Binder variants against the bacterial phosphocarrier protein HPr

Target sequence: MIIKNITVKNASGIHARPATLIVKEVSKFQSDITFIKGEHEVNAKSIMGLMAMAAKQGEEIEIKVEGPDEKEALTAIINLFESNFSEE

Starting minibinder sequence: SPTLADKEAARQRIVELFKKAMKAETHKEFLRQIRKISREFIRIHEFDLGEVLDFIEFFLRDVKKARGDFVNKRLVRRARRVVREVWADEQ

The predicted pose of the binder on its target:
Amino acid sequence: MIIKNITVKNASGIHARPATLIVKEVSKFQSDITFIKGEHEVNAKSIMGLMAMAAKQGEEIEIKVEGPDEKEALTAIINLFESNFSEE
Amino acid sequence: SPTLADKEAARQRIVELFKKAMKAETHKEFLRQIRKISREFIRIHEFDLGEVLDFIEFFLRDVKKARGDFVNKRLVRRARRVVREVWADEQ
């Protein structure tokens, strides 16, 4: 199990497009992936969960990854956040 | 163009509409919520049709996991059609 904190940097936050990109990416991995923001604890493979969490710019999210491909999954998630979800 | 506050309000409305869709007793009611959700995505002015169809596909996957046989091939086809109809009306 790996735990990592990351800050949402994109101006729009985790709205529908970033949420869709996250679900697309994390669904490739077998690991269990949980995003935690305050009292919100959501399955990162659930589009409803990510939308309900509604993380905004500047907010910190705890990412928990556990499974056979947990390192690769975490790397992919970090790359999405660092690329600002490919926002142009 | 919508402001950041307008976009945030639309995102919150979308979440509430998904909650209603998840609790819908009939396909007709479910599809009514999908239509409202599609209109909210248009109000944000950040999405193309393909992106919204992808979002709805993932939402239908969540609904299938939670409600089993409530989601069938016909509902999926009709949900996608509703999204396309809303987009066509706004052209």

Nothing here was measured: the structures and the outcomes alike are computed predictions.

1. Binder D62, in helix 3, rests against target S46 and hydrogen bonds to it and to the backbone of target I47 and M48. What happens to predicted binding in the D62L mutant? It drops sharply, and the starting design remains the running best. The mutant cannot be placed reliably on the target. Leucine's side chain cannot accept hydrogen bonds, so the edit probably removes a polar anchor.

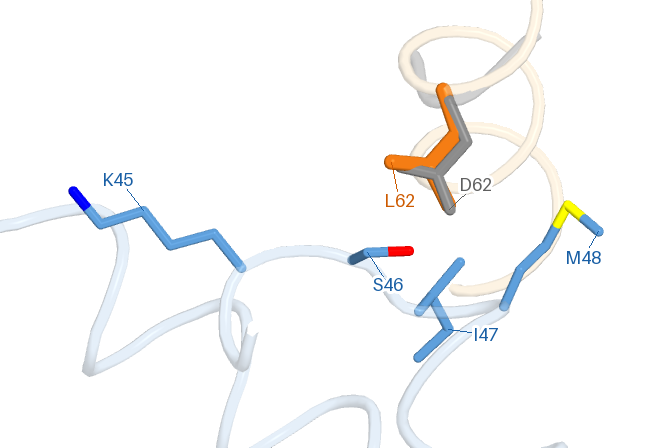
D62L is laid onto the earlier design's pose, with the old side chain gray, the new one orange and target K45, S46, I47 and M48 blue. In every panel, a dashed line is a polar contact in that particular model; the discussion ignores those that don't recur across predictions.

2. D62N replaces the same aspartate, bonded to target S46, I47 and M48, with a neutral amide of similar shape. If we make this edit, do we lose predicted affinity? Yes, it falls steeply, and D62 stays. No dependable binding arrangement emerges. Asparagine can hydrogen bond, which suggests that the site also needs aspartate's charge or its paired acceptor oxygens.

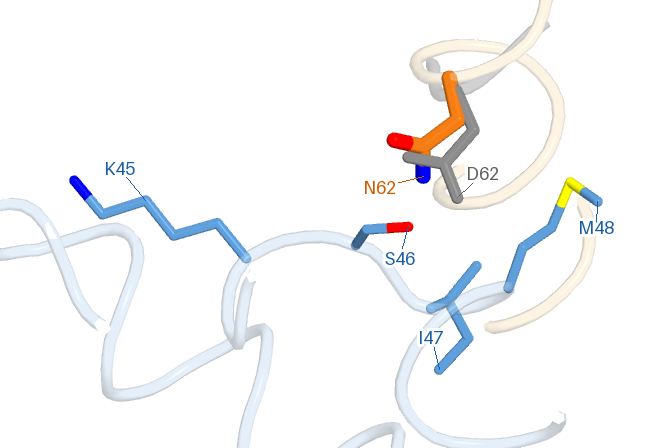
D62N is laid onto the earlier design's pose beside target K45, S46, I47 and M48.

3. Binder F59, in helix 3, lies against target M48, and F59Y adds a hydroxyl to its ring. Is this mutant's predicted binding stronger or weaker? Neither; it is about equal, so F59 stays. Tyrosine still meets M48, although binder R61 loses its hydrogen bond to target S27. The shared aromatic ring seems sufficient for packing against methionine.

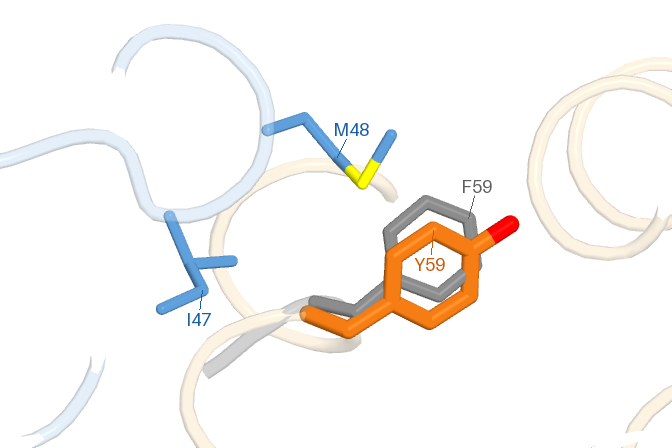
F59Y is shown with target I47 and M48.

4. F59I exchanges that ring beside target M48 for a shorter, branched side chain. Which better describes the mutant: a stronger predicted binder than the running best, or a weaker one? A weaker one, and it is set aside. Isoleucine loses the M48 contact and only grazes target I47, which binder F18 now meets. Together with the tyrosine result, this suggests that reach or ring shape matters beyond hydrophobicity alone.

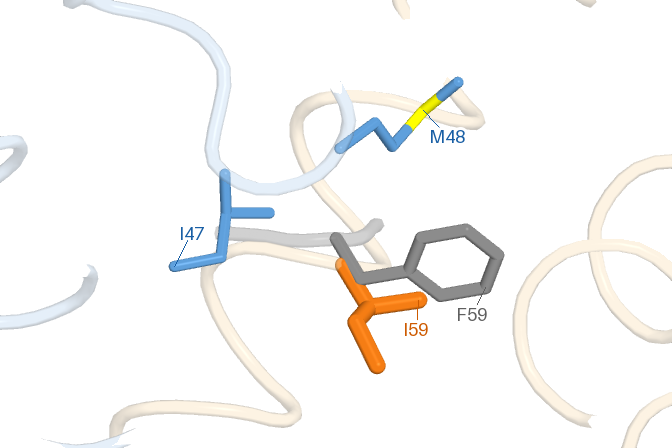
F59I is shown with target I47 and M48.

5. Binder E8, in helix 1, just brushes target K56. What happens to predicted binding in the E8S mutant? It likely stays put, and the edit is not kept. Serine makes no lasting contact with the target. Despite their opposite charges, the glutamate and lysine apparently contribute little as a pair.

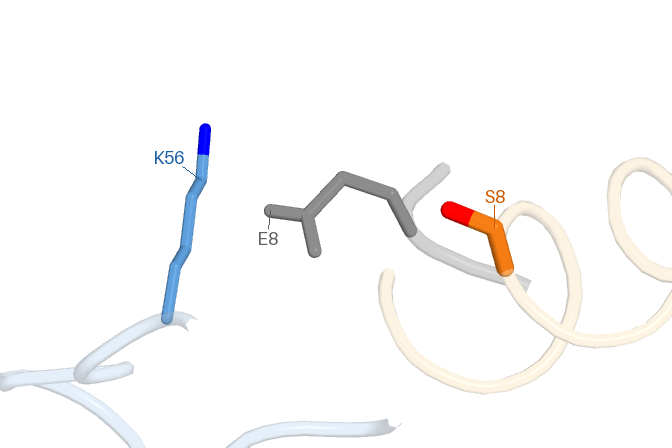
E8S is shown with target K56.

6. E8D keeps the charge of the glutamate that skims target K56 but shortens its reach. Do we lose predicted affinity? No, it holds about level, and the running best is unchanged. Aspartate finds no stable partner, and the bond from binder R61 to target S27 disappears. Shortening an already marginal side chain probably costs little.

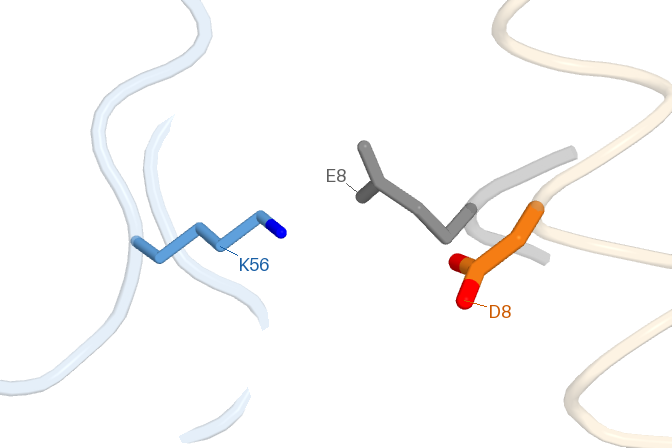
E8D is shown with target K56.

7. D62T puts a branched, hydroxyl-bearing residue where aspartate bonds to target S46 and the backbone of I47 and M48. Pick the word for this mutant's predicted binding: stronger or weaker? Weaker, by a wide margin, so D62 stays. The prediction leaves the binder's placement uncertain. A neutral hydroxyl probably cannot stand in for the carboxylate.

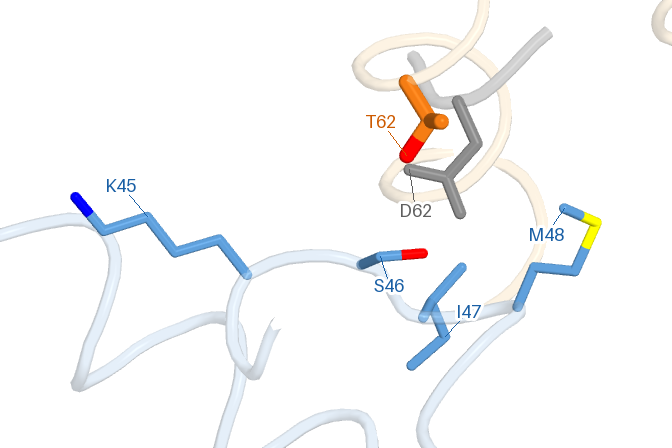
D62T is shown with target K45, S46, I47 and M48.

8. Binder R61, in helix 3, hydrogen bonds to target S27. Is the R61P mutant expected to be a stronger binder than the running best, or a weaker one? A weaker one, so R61 stays. Proline has no persistent target contact. Because F59Y and E8D lose the S27 bond without a clear penalty, the likelier cause is proline's tendency to disrupt a helix, here right beside binder D62.

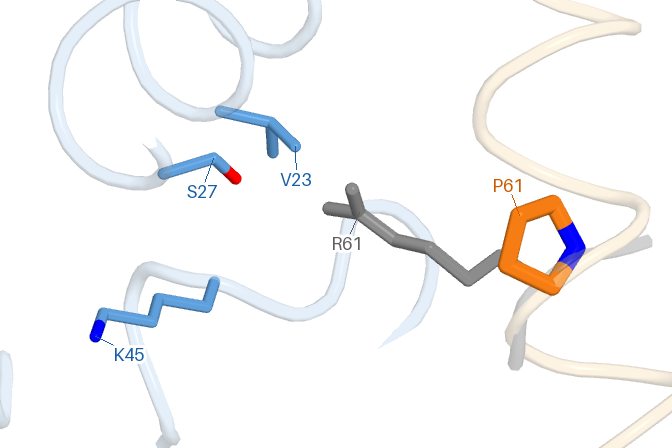
R61P is shown with target V23, S27 and K45.

9. E8Q neutralizes the glutamate that lightly touches target K56 while preserving its length. What happens to modelled binding? It stays about the same, and E8 remains. Glutamine does not settle against the target, though binder R11 gains a hydrogen bond to target H15. With serine, aspartate and glutamine all tolerated, neither charge nor length seems important here.

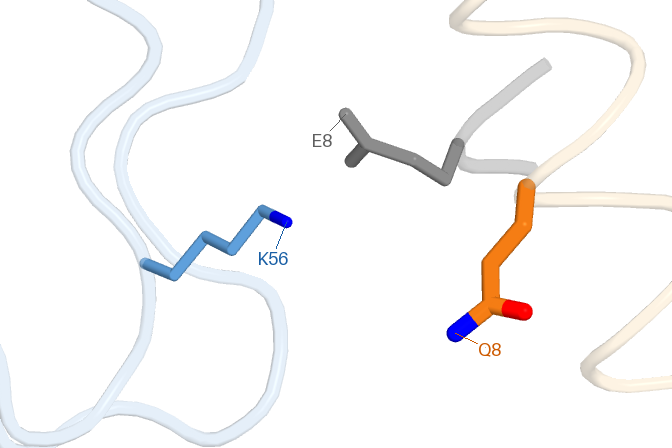
E8Q is shown with target K56.

10. Binder K28, in helix 2, has no regular contact with the target. If we reverse its charge with K28E, do we lose predicted affinity? No, it is about unchanged, and the edit is not carried forward. Glutamate also stays clear of the target, so the position is probably too remote for its charge to matter.

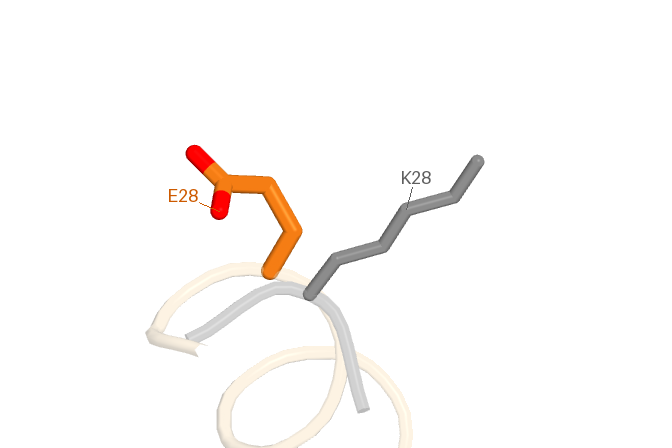
K28E is shown with no target residue near enough to draw.

11. Binder F47, in the loop between helices 2 and 3, sits against target A16 and R17. Is the F47L mutant's predicted binding stronger or weaker? Much stronger, and it becomes the running best. Leucine keeps both partners. Elsewhere, binder L4 now meets target S12, while binder R11 lies against target A54 and hydrogen bonds to the backbone of target M51. The local contacts alone do not explain the gain; perhaps the smaller side chain lets helix 1 seat more closely.

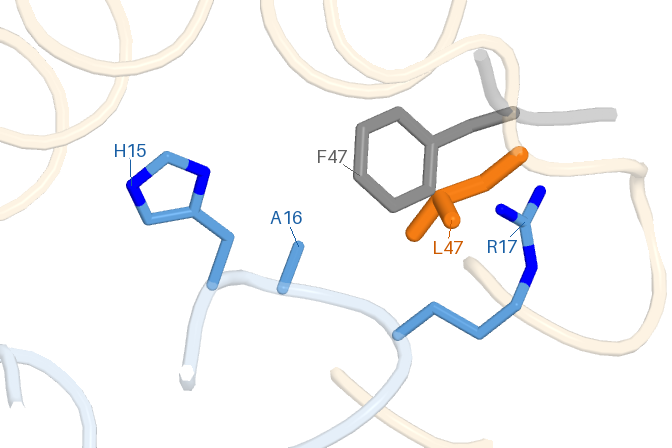
F47L is shown with target H15, A16 and R17.

12. Binder D54, in helix 3, forms a salt bridge with target K24. Which better describes the mutant that adds D54Q: a stronger predicted binder than the running best, or a weaker one? Neither; the two are comparable, and D54 stays. Glutamine gives up the bridge and leans on target T20, while binder H45 loses contact with target A16. The new packing may offset the loss, or the bridge may be worth little.

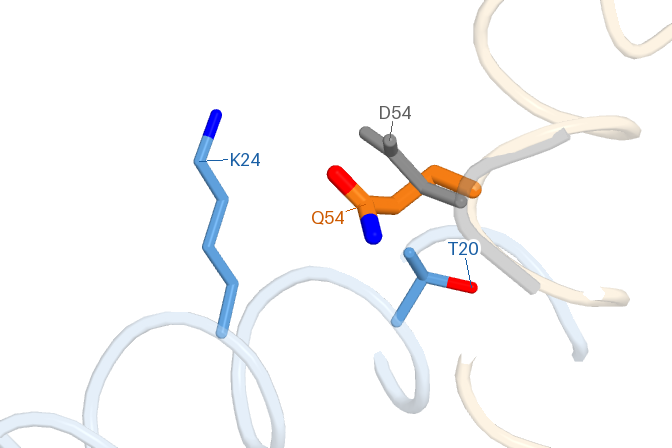
D54Q is shown with target T20 and K24.

13. Binder D62 still bonds to target S46, I47 and M48, and D62Q substitutes a longer, neutral amide. What happens to predicted binding? It goes far down, and the edit is dropped. Glutamine keeps those hydrogen bonds and also presses against M48. However, binder F18 parts from target M51, and binder R61 loses its bonds to target S27 and the K45 backbone. Extra length may displace these neighbors, but all the replacements tried at position 62 remove the negative charge, making that the likelier common cause.

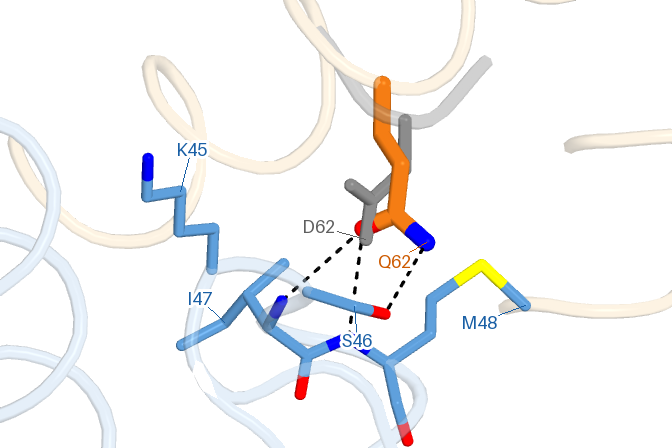
D62Q is shown with target K45, S46, I47 and M48.

14. Binder loop residue E46 has no consistent target contact in the running best. If we make E46N, do we lose predicted affinity? No, it is roughly maintained, and E46 stays. The asparagine hydrogen bonds through its backbone to target R17. Glutamate does the same in the starting design, so this bond probably owes little to the side chain.

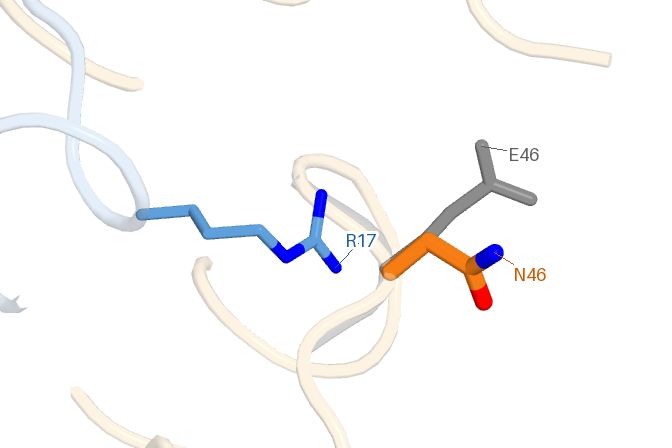
E46N is shown with target R17.

15. Binder H45, in the same loop, touches target A16. Pick the word for the H45E mutant's computed binding: stronger or weaker? Neither; it is about equal, so H45 stays. Glutamate keeps the A16 contact and both touches and hydrogen bonds to target H15. Meanwhile, binder F18 and F41 lose target M51, and binder L47 loses A16. The gains and losses plausibly cancel.

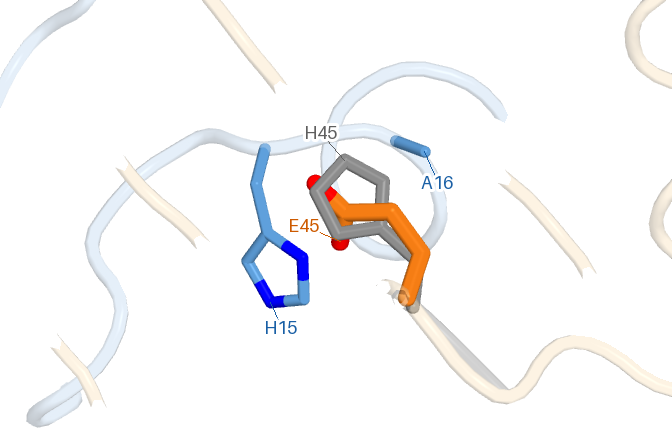
H45E is shown with target H15 and A16.

16. Binder F18, in helix 1, nestles against target M48 and M51. Is the F18Q mutant expected to be a stronger binder than the running best, or a weaker one? A stronger binder, and it becomes the running best. Glutamine retains only the M48 contact. Binder K7 gains a hydrogen bond to target S12, and binder E46 now touches and bonds to target H15. Packing is lost between binder F41 and target M51, binder H45 and target A16, and binder E51 and target R17. A slimmer, flexible side chain may let the binder shift toward the new polar contacts.

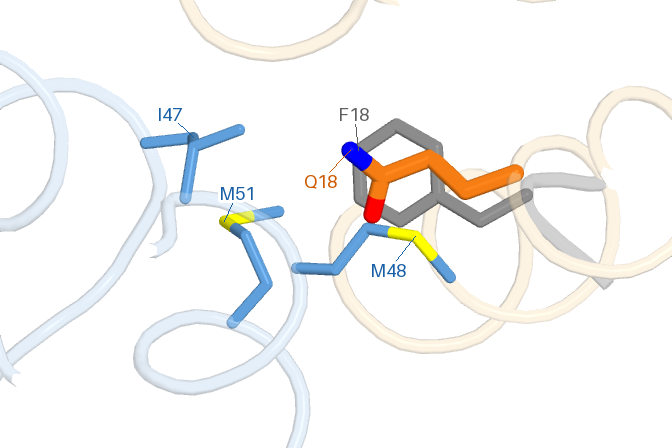
F18Q is shown with target I47, M48 and M51.

The best design overall is F47L+F18Q, which has a confidently modelled interface and is predicted to bind far better than the start.

Its sequence is: SPTLADKEAARQRIVELQKKAMKAETHKEFLRQIRKISREFIRIHELDLGEVLDFIEFFLRDVKKARGDFVNKRLVRRARRVVREVWADEQ

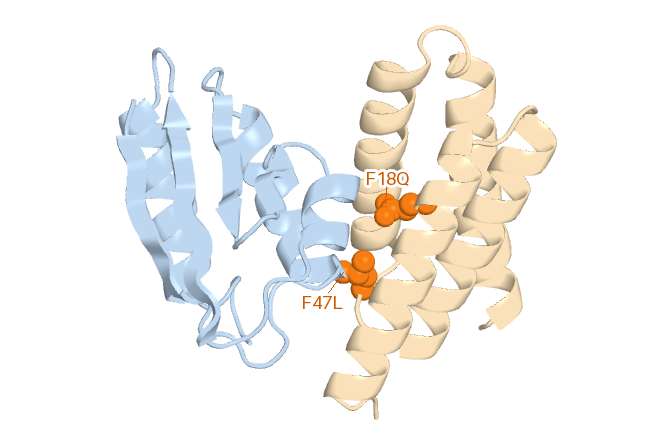
The whole final complex is shown with the target pale blue, the binder pale orange and the side chains changed by F47L+F18Q as orange spheres.

Against HPr, the predictions favor above all an aspartate at binder position 62, accepting hydrogen bonds from target S46 and the backbone of I47 and M48. Beside this anchor, they favor an aromatic ring at binder position 59 against target M48. Binder F55 and F58 cover target I47 and its surroundings, and binder E51 forms a salt bridge with target R17, although no edit tests these three. Leucine is preferred to phenylalanine at binder position 47, against target A16 and R17. With that leucine present, glutamine is preferred to phenylalanine at binder position 18, against target M48.

Binder positions 8, 28, 45, 46 and 54 tolerate the edits tried without a clear gain. The predictions argue against neutral replacements for binder D62, even ones that can hydrogen bond, against trading the ring at position 59 for isoleucine, and against proline at position 61 in helix 3.